# Tuning an antibody Fv against a DUF5405 domain-containing protein

The starting design is an antibody Fv that sits across the strands and adjoining loops of a DUF5405 domain-containing protein. Every structure and binding verdict here comes from computation, not experiment.

Target: MKIEIGNKYLLTADQFQYIVREKKLIKDGKNAGTETLALVGYYPKISQAIDALIHLDVRLADVQSLQAMAQHINRISLQCEKAFEDFAK

Starting Fv: VH: QVQLLESGAELARPGASVKLSCKASGYTHPFLSMQWVRQRPGQGLEWIGAISIRDGDTRYSQKFKGKATLTADTSSSTASMQLSSLASEDSAVYYCARSEGVPYYWGQGTSVTVSS VL: DIQMTQSPSSLSASLGGKVTITCKANQDINDELAWYQHKPGKGPRLLIYYTKYHQSGISSRFSGSGSGRDYSFSISNLEPEDAATYYCLQYYNFQSTFGGGTKLEIK

Co-folded model of the target and the binder:
Amino acid sequence: MKIEIGNKYLLTADQFQYIVREKKLIKDGKNAGTETLALVGYYPKISQAIDALIHLDVRLADVQSLQAMAQHINRISLQCEKAFEDFAK
Amino acid sequence: QVQLLESGAELARPGASVKLSCKASGYTHPFLSMQWVRQRPGQGLEWIGAISIRDGDTRYSQKFKGKATLTADTSSSTASMQLSSLASEDSAVYYCARSEGVPYYWGQGTSVTVSS
Amino acid sequence: DIQMTQSPSSLSASLGGKVTITCKANQDINDELAWYQHKPGKGPRLLIYYTKYHQSGISSRFSGSGSGRDYSFSISNLEPEDAATYYCLQYYNFQSTFGGGTKLEIK
């Protein structure tokens, strides 16, 4: 299983768990310009994986008000819904 | 840091069985999966199957159903593969690998030689 | 089982050159494809997974692309240590299949 969530995240799995991964672009050093995957976490249930992804994305956005936080949560939630809609067809 | 400790080389007669083991050391998450692959002399890599260390659930290549039997011992983080009814074509190097959807860390291989 | 057709079976190339290897699946595998380097006496080494992402520490000289059934792997600026056999591995739906391999020689 490999599901793109926006341009920042991958949702993957093995036979027992969901694995949230964050796309990283290497900016410096001899491997600059490559993309890697940083592990976010392992989750037995899809709902836990999605919850963790939303919380991570909000923290990394470093929002400075409740209004900005709410807008960001809505944005990442819609990206998750689109990803599942695309996966289900 | 994860390391794989594989059992030693095996010499067997045709028709016998052997059991190979692969132990993961270091910290591992509770959903660790182990995969098994072989390479016959002068041939490419062949995927044999995979097993969950936690619950013993398995997947096999169609070719190796009935030839290979995968088991796991959760308490020791050890996966084992029994190869049955050995024939000369089963002479190969056998690899185990730790996987998280994809095998990403491999053992050095265990040689099995079947000779009359 | 999903079948993987890897091409070519062997290659010879010059230092500093570039090579491209392909794998074709007999069905869609949703980008669940990895590339390995294998040298005699050692276990396989993961280079690229999920089609295009580098394993940690893997040189930018290696790259992967593709989708659906058709996948490609390239090595640029060839170095002597790139002489090895290269394999694709599909791992769609918790079951895996290797391609037939590509033996790369550096002349």
């Amino acid at each position: 299983m490999k599901i793109e969530i926006g341009n920042k995240y991958l949702l993957t799995a093995d036979q027992f768990q969901y694995i949230v991964r964050e796309k990283k672009l290497i900016k410096d050093g001899k491997n600059a310009g490559t993309e890697t995957l940083a592990l976010v976490g392992y989750y037995p249930k899809i709902s836990q994986a999605i919850d963790a992804l939303i919380h991570l994305d909000v923290r990394l956005a470093d929002v400075q008000s409740l209004q900005a936080m709410a807008q960001h949560i809505n944005r990442i939630s819609l990206q998750c819904e689109k990803a599942f809609e695309d996966f289900a067809k | 840091q994860v390391q794989l400790l594989e059992s030693g080389a095996e010499l067997a007669r045709p028709g016998a069985s052997v059991k190979l083991s692969c132990k993961a050391s270091g910290y591992t998450h509770p959903f660790l999966s182990m995969q098994w692959v072989r390479q016959r002399p002068g041939q490419g890599l062949e995927w044999i199957g995979a097993i969950s260390i936690r619950d013993g659930d398995t997947r096999y290549s169609q070719k190796f159903k009935g030839k290979a039997t995968l088991t796991a011992d959760t308490s020791s983080s050890t996966a084992s593969m029994q190869l049955s009814s050995l024939a000369s074509e089963d002479s190969a190097v056998y690899y185990c690998a730790r996987s998280e959807g994809v095998p990403y860390y491999w053992g050095q291989g265990t040689s099995v030689t079947v000779s009359s | 089982d999903i079948q993987m057709t890897q091409s070519p079976s062997s290659l010879s190339a010059s230092l500093g050159g570039k090579v491209t290897i392909t794998c074709k699946a007999n069905q869609d595998i949703n980008d669940e494809l990895a590339w390995y380097q294998h040298k005699p006496g050692k276990g396989p080494r993961l280079l690229i997974y999920y089609t295009k992402y580098h394993q940690s520490g893997i040189s930018s000289r290696f790259s992967g692309s593709g989708s659906g059934r058709d996948y490609s792997f390239s090595i640029s600026n060839l170095e002597p240590e790139d002489a090895a056999t290269y394999y694709c591995l599909q791992y769609y739906n918790f079951q895996s299949t290797f391609g037939g391999g590509t033996k790369l020689e550096i002349k």

Numbering is sequential along each chain, with no antibody scheme applied. Heavy-chain loops cover target Phe16, Gln17, Arg21, Tyr42 and Pro44. Light-chain CDR-L1 holds target Met1 and Lys2, CDR-L2 lies along target Thr34 to Leu37, and CDR-L3 reaches target Asp14 and Gln15. Each mutant is compared with its parent, the best design so far.

## 1. Light-chain Asn30→Glu

The calculation disfavors this substitution. Asn30 hydrogen-bonds to the backbone of target Lys2, while the mutant cannot be placed reliably. Glutamate is longer and has no side-chain donor, so it may be unable to keep that bond.

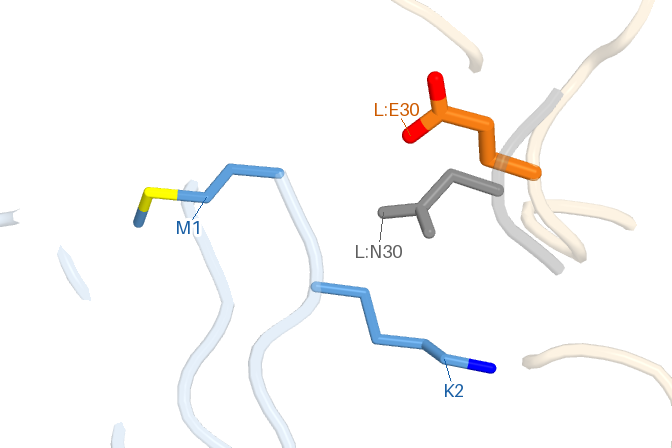
Light-chain Asn30→Glu near target Met1 and Lys2, with the old side chain gray, the new one orange and target residues blue. Each close-up shows one of several predicted models, with close polar atoms joined by dashes; the description keeps to bonds found in a majority of the models.

## 2. Heavy-chain Arg59→Gln, light-chain Tyr50→Arg/Tyr53→Ile/His54→Asn

The predicted effect is strongly negative, and no dependable pose emerges. In the parent, Tyr50 rests on target Lys2 and Thr12, Tyr53 and His54 cover the target's Thr34 to Leu37 strand, and Arg59 only grazes target Gln15. Losing three rings and putting arginine beside a lysine could both hurt.

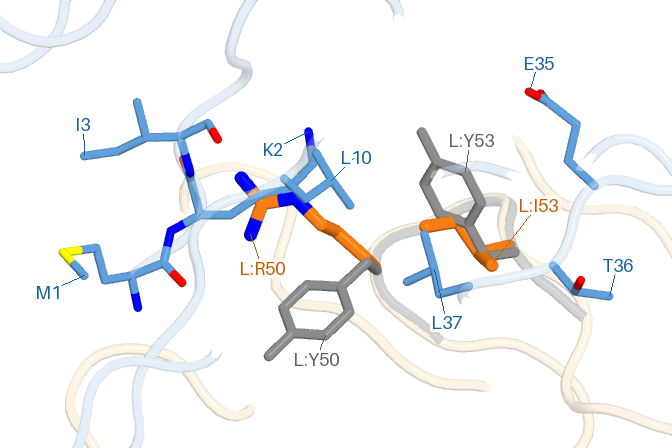
Light-chain Tyr50→Arg/Tyr53→Ile overlaid on the parent's pose, near target Lys2, Leu10 and Glu35 to Leu37.

## 3. Heavy-chain Ser52→Lys, light-chain Phe94→Asp

This pair is disfavored by the calculation. Ser52 lies against target Phe16, and Phe94 against target Asp14 and Gln15. The mutant's placement is uncertain, but both new charges look awkward: lysine beside a nonpolar ring, aspartate beside another acid.

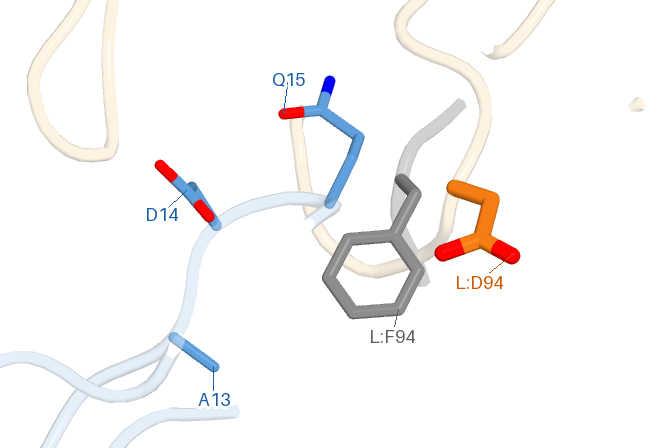
Light-chain Phe94→Asp beside target Ala13, Asp14 and Gln15.

## 4. Heavy-chain Asp55→Asn

The predicted effect is neutral, and the parent stays. Neither side chain touches the target consistently, which probably explains why the charge matters so little.

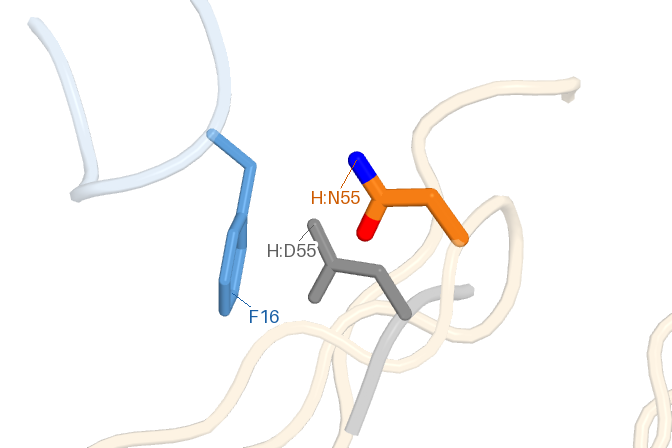
Heavy-chain Asp55→Asn shown with target Phe16.

## 5. Heavy-chain Phe31→Trp/Ser33→Val, light-chain Phe94→Asp/Ser96→Leu

The calculation favors this mutant, which becomes the parent. Trp31 keeps phenylalanine's contacts with target Gln17 and Pro44, adding packing against target Tyr42 and a backbone hydrogen bond to Gln17. Val33 reaches target Phe16, where serine made no lasting contact. Asp94 retains target Gln15 but loses Asp14, and Leu96 just brushes Gln15.

Nearby, heavy-chain Gln35 and Arg59 gain hydrogen bonds to target Gln15, and Arg59 also settles against Phe16. A closer fit around this target loop is a plausible explanation, though no single substitution can take the credit.

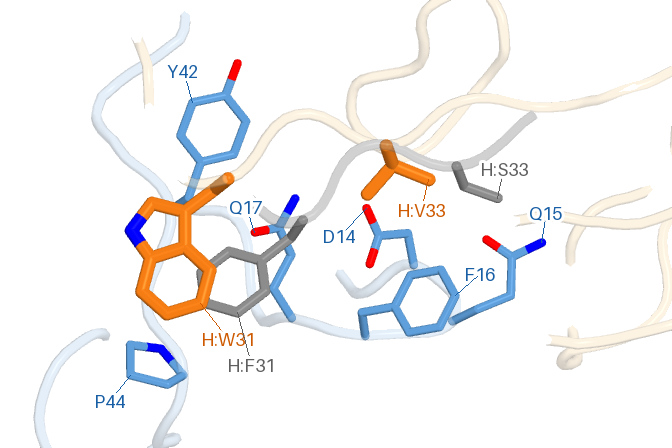
Heavy-chain Phe31→Trp/Ser33→Val with target Asp14 to Gln17, Tyr42 and Pro44.

## 6. Heavy-chain Glu100→Tyr, light-chain Tyr53→Leu

Here the predicted effect is large and negative. The parent's Glu100 hydrogen-bonds to target Tyr42 and, through its backbone, to target Arg21, while Tyr53 spreads over target Leu10, Lys23 and Glu35 to Leu37. The mutant has no trustworthy pose. Tyrosine may crowd the first site, and leucine may cover too little of the second.

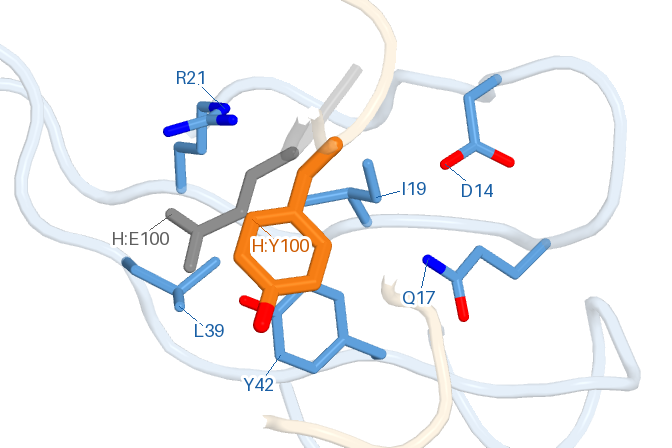
Heavy-chain Glu100→Tyr overlaid on the parent's pose, near target Ile19, Arg21 and Tyr42.

## 7. Heavy-chain Gln35→Ser, light-chain Asn30→Tyr

The calculation strongly disfavors this pair and finds no clear way to seat it. Two hydrogen bonds are at stake: Gln35 to target Gln15, and Asn30 to the backbone of target Lys2. Serine is plausibly too short for the first, and tyrosine too bulky for the second.

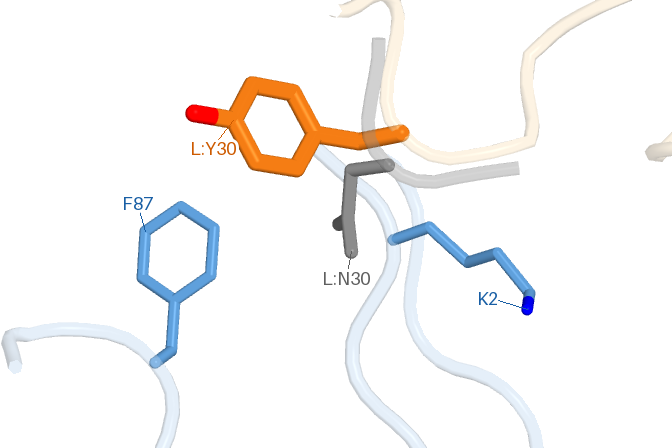
Light-chain Asn30→Tyr with target Lys2 and Phe87.

## 8. Heavy-chain Ser99→Gln

The prediction is essentially unchanged, so serine stays. Ser99 has no stable target contact, whereas glutamine hydrogen-bonds to target Asp14 and Gln15. The cost of burying and ordering a flexible polar side chain may offset those bonds.

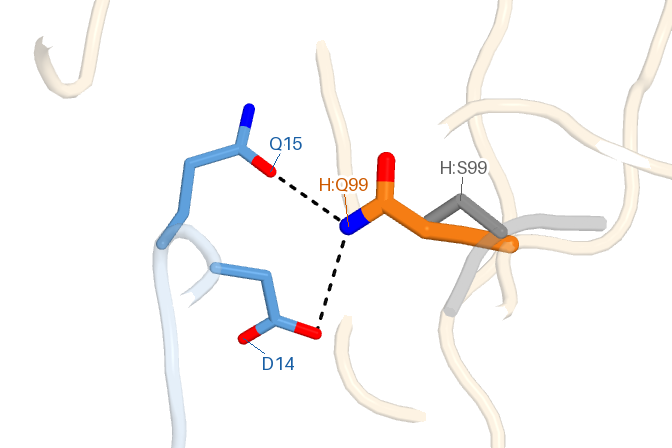
Heavy-chain Ser99→Gln beside target Asp14 and Gln15.

## 9. Heavy-chain Tyr27→Arg/Gln35→Met/Gly101→Asn, light-chain Tyr49→Asp

Together these have a negative predicted effect. Met35 gives up the hydrogen bond to target Gln15, Asp49 loses tyrosine's packing against target Leu37, and position 27 stays out of contact. Asn101 gains a hydrogen bond to target Arg21, and heavy-chain Glu100 trades its backbone bond to that arginine for a salt bridge. The gains apparently do not cover the losses.

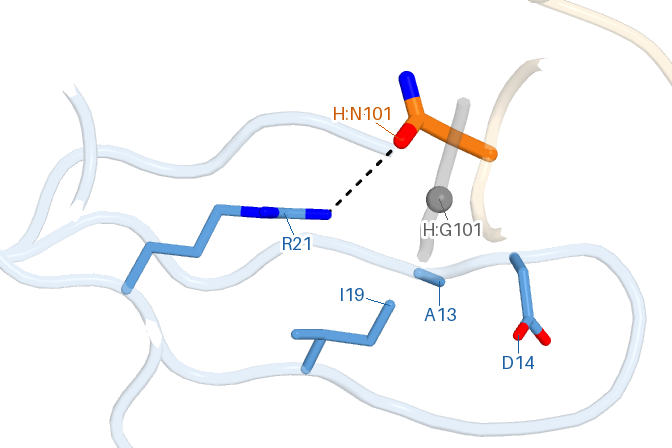
Heavy-chain Gly101→Asn among target Ala13, Asp14, Ile19 and Arg21.

## 10. Light-chain Glu32→Phe/His54→Leu

This mutant is heavily disfavored by the calculation, and its pose is unresolved. Glu32 hydrogen-bonds to the backbone of target Met1, which a phenylalanine side chain cannot do. His54 leans on target Thr34 and pairs backbone to backbone with target Glu35. Leucine could keep that pairing in principle, but may pack differently.

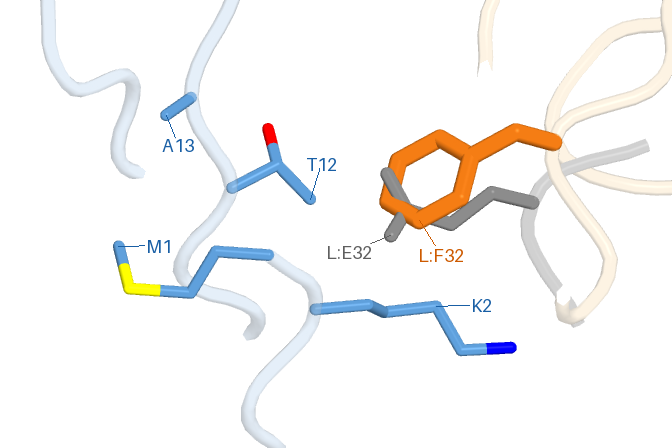
Light-chain Glu32→Phe with target Met1, Lys2, Thr12 and Ala13.

## 11. Light-chain Asn30→Gln

The predicted effect is negative. The hydrogen bond to the target's Lys2 backbone disappears, and glutamine only skims target Lys2 and Phe87. Since the amide is retained, the extra length is the likely problem, which also fits the glutamate result.

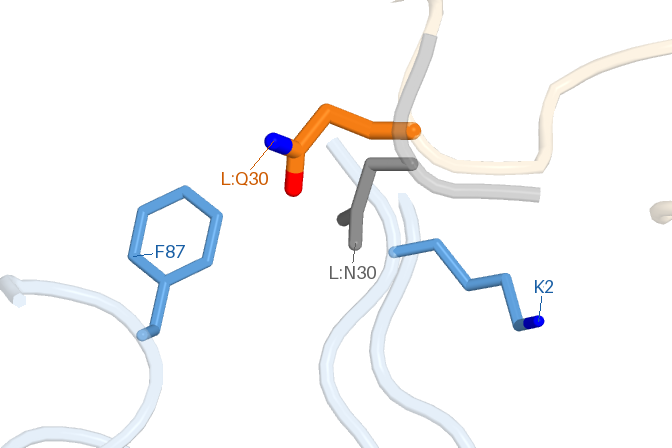
Light-chain Asn30→Gln near target Lys2 and Phe87.

## 12. Heavy-chain Ser52→Ile, light-chain Tyr50→Phe

The predicted effect is positive, and both substitutions carry forward. Ile52 meets target Phe16 as serine did, but offers more nonpolar surface. Phe50 gives up tyrosine's hydrogen bond to target Thr12, keeps its packing with target Lys2, Thr12 and Leu37, and adds Arg21.

Meanwhile, heavy-chain Trp31 loses touch with target Pro44, and heavy-chain Glu100 loses its bond to target Tyr42. Better hydrophobic packing may outweigh these losses, though either substitution could be responsible.

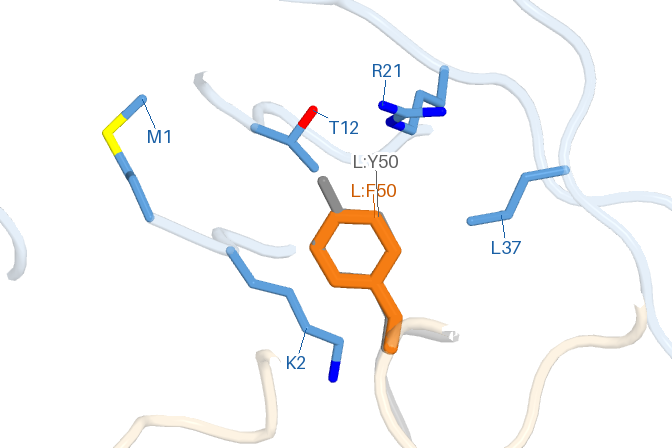
Light-chain Tyr50→Phe among target Lys2, Thr12, Arg21 and Leu37.

## 13. Heavy-chain Ser99→Gln

On the new parent, this substitution is disfavored by the calculation. Glutamine again bonds to target Asp14 and Gln15 where serine does not, so the contacts do not explain the difference from mutant 8. Extra hydrogen bonds are no guarantee of better predicted binding.

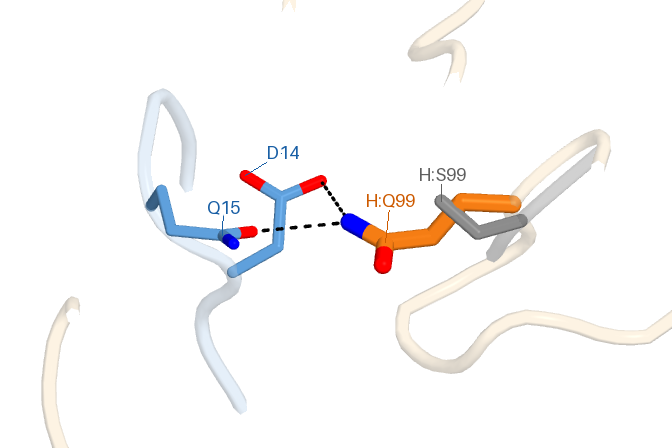
Heavy-chain Ser99→Gln with target Asp14 and Gln15.

## 14. Light-chain Asp31→Thr/Tyr53→Glu

A strongly negative effect is predicted. Thr31 loses aspartate's salt bridge to target Lys2. Glu53 forms its own bridge to that lysine, but abandons tyrosine's packing with target Leu10 and Glu35 to Leu37. Light-chain Asn30 also loses its bond to the Lys2 backbone. A relocated salt bridge seems poor compensation for a broad aromatic contact.

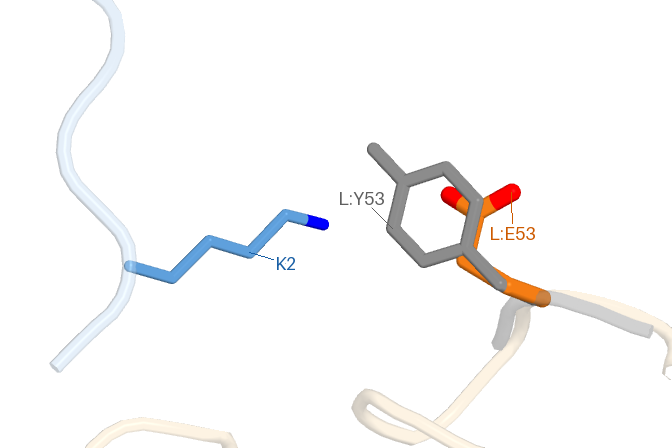
Light-chain Tyr53→Glu near target Lys2, with the parent overlaid on the mutant's pose.

## 15. Light-chain Asp94→Phe

This reversion is favored by the calculation and gives the new parent. Aspartate packs only against target Gln15, while phenylalanine spans target Ala13, Asp14 and Gln15 and removes a negative charge near Asp14. That suggests Asp94 was a passenger in mutant 5, carried by the other substitutions.

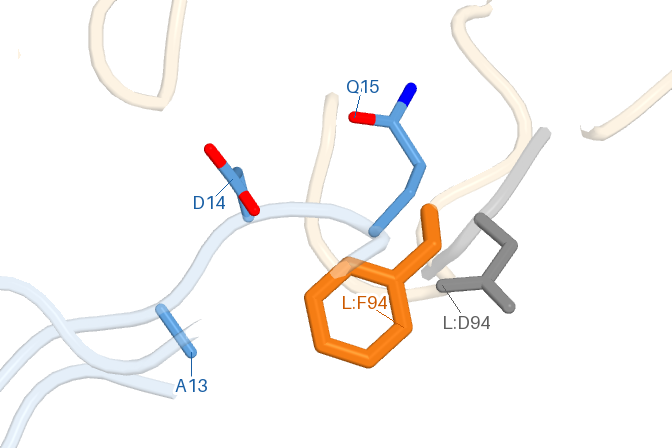
Light-chain Asp94→Phe beside target Ala13, Asp14 and Gln15.

## 16. Heavy-chain Asp57→Leu/Glu100→Tyr, light-chain Asp31→Gln/Phe50→Ser

The calculation disfavors this set by a wide margin and yields no reliable complex. In the parent, Asp57 touches target Phe16, Glu100 bonds to target Arg21 and Tyr42, and Asp31 pairs with target Lys2. Glutamine cannot keep that salt bridge, and serine is unlikely to replace Phe50's packing on target Thr12 and its neighbors. The individual costs cannot be separated.

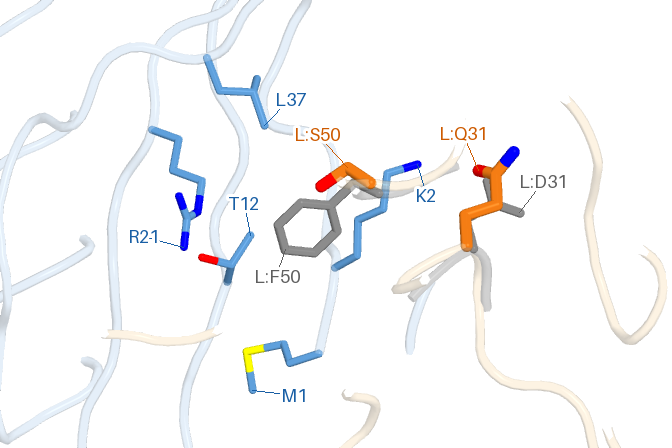
Light-chain Asp31→Gln/Phe50→Ser overlaid on the parent's pose, near target Lys2, Thr12, Arg21 and Leu37.

## 17. Heavy-chain Ile51→Phe, light-chain Tyr49→Met/Phe94→Ile/Leu96→Glu

The predicted effect is sharply negative. Position 51 stays at the fringe of target Phe16. Met49 still contacts target Leu37 but loses tyrosine's bond to its backbone, and Ile94 reduces phenylalanine's broad contact to a slight touch on target Gln15.

Glu96 gains a hydrogen bond to Gln15, yet heavy-chain Gln35 and Arg59 lose theirs, as does light-chain Asn30 with target Lys2. The new acid may be disrupting an existing network.

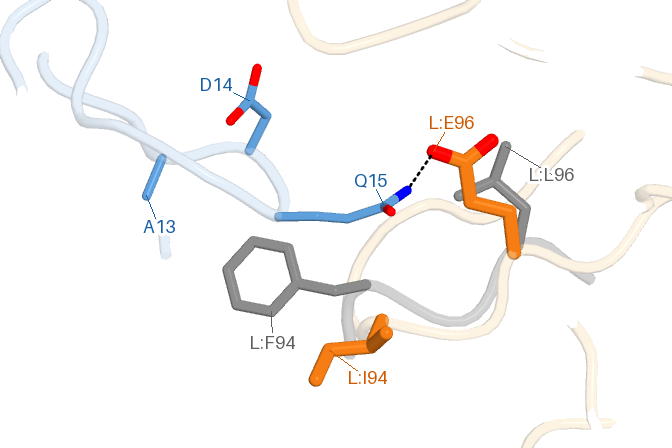
Light-chain Phe94→Ile/Leu96→Glu with target Ala13, Asp14 and Gln15.

## The final design and what the target wants

Mutant 15 is the best design, and the calculation strongly favors it over the start. It carries heavy-chain Phe31→Trp/Ser33→Val/Ser52→Ile and light-chain Tyr50→Phe/Ser96→Leu.

Final Fv: VH: QVQLLESGAELARPGASVKLSCKASGYTHPWLVMQWVRQRPGQGLEWIGAIIIRDGDTRYSQKFKGKATLTADTSSSTASMQLSSLASEDSAVYYCARSEGVPYYWGQGTSVTVSS VL: DIQMTQSPSSLSASLGGKVTITCKANQDINDELAWYQHKPGKGPRLLIYFTKYHQSGISSRFSGSGSGRDYSFSISNLEPEDAATYYCLQYYNFQLTFGGGTKLEIK

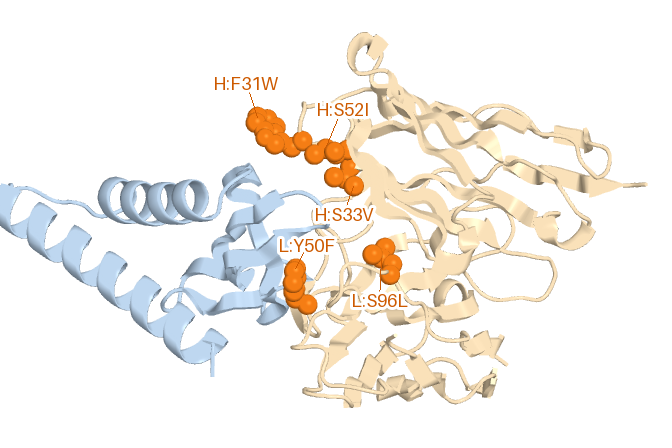
The final complex, with the target pale blue, the binder pale orange and side chains that differ from the start as orange spheres.

On the heavy chain, the predictions favor nonpolar Val33 and Ile52 around target Phe16, and the large ring of Trp31 against target Gln17 and Tyr42, though none is tested alone. They also favor keeping the hydrogen bonds from Gln35 and Arg59 to target Gln15, and keeping Glu100 beside target Arg21 and Tyr42.

On the light chain, they favor aromatic Tyr49, Phe50, Tyr53 and His54 over the target strands, and Phe94 over target Ala13 to Gln15. The target's N-terminus suits polar partners: the short amide of Asn30 and the acids Asp31 and Glu32. Asn30 and Phe94 have the cleanest support, from single substitutions.

The predictions argue against lengthening light-chain Asn30, placing aspartate at light-chain position 94, or trading broad ring contacts for small or charged side chains. They give no reward for the added hydrogen bonds of glutamine at heavy-chain position 99.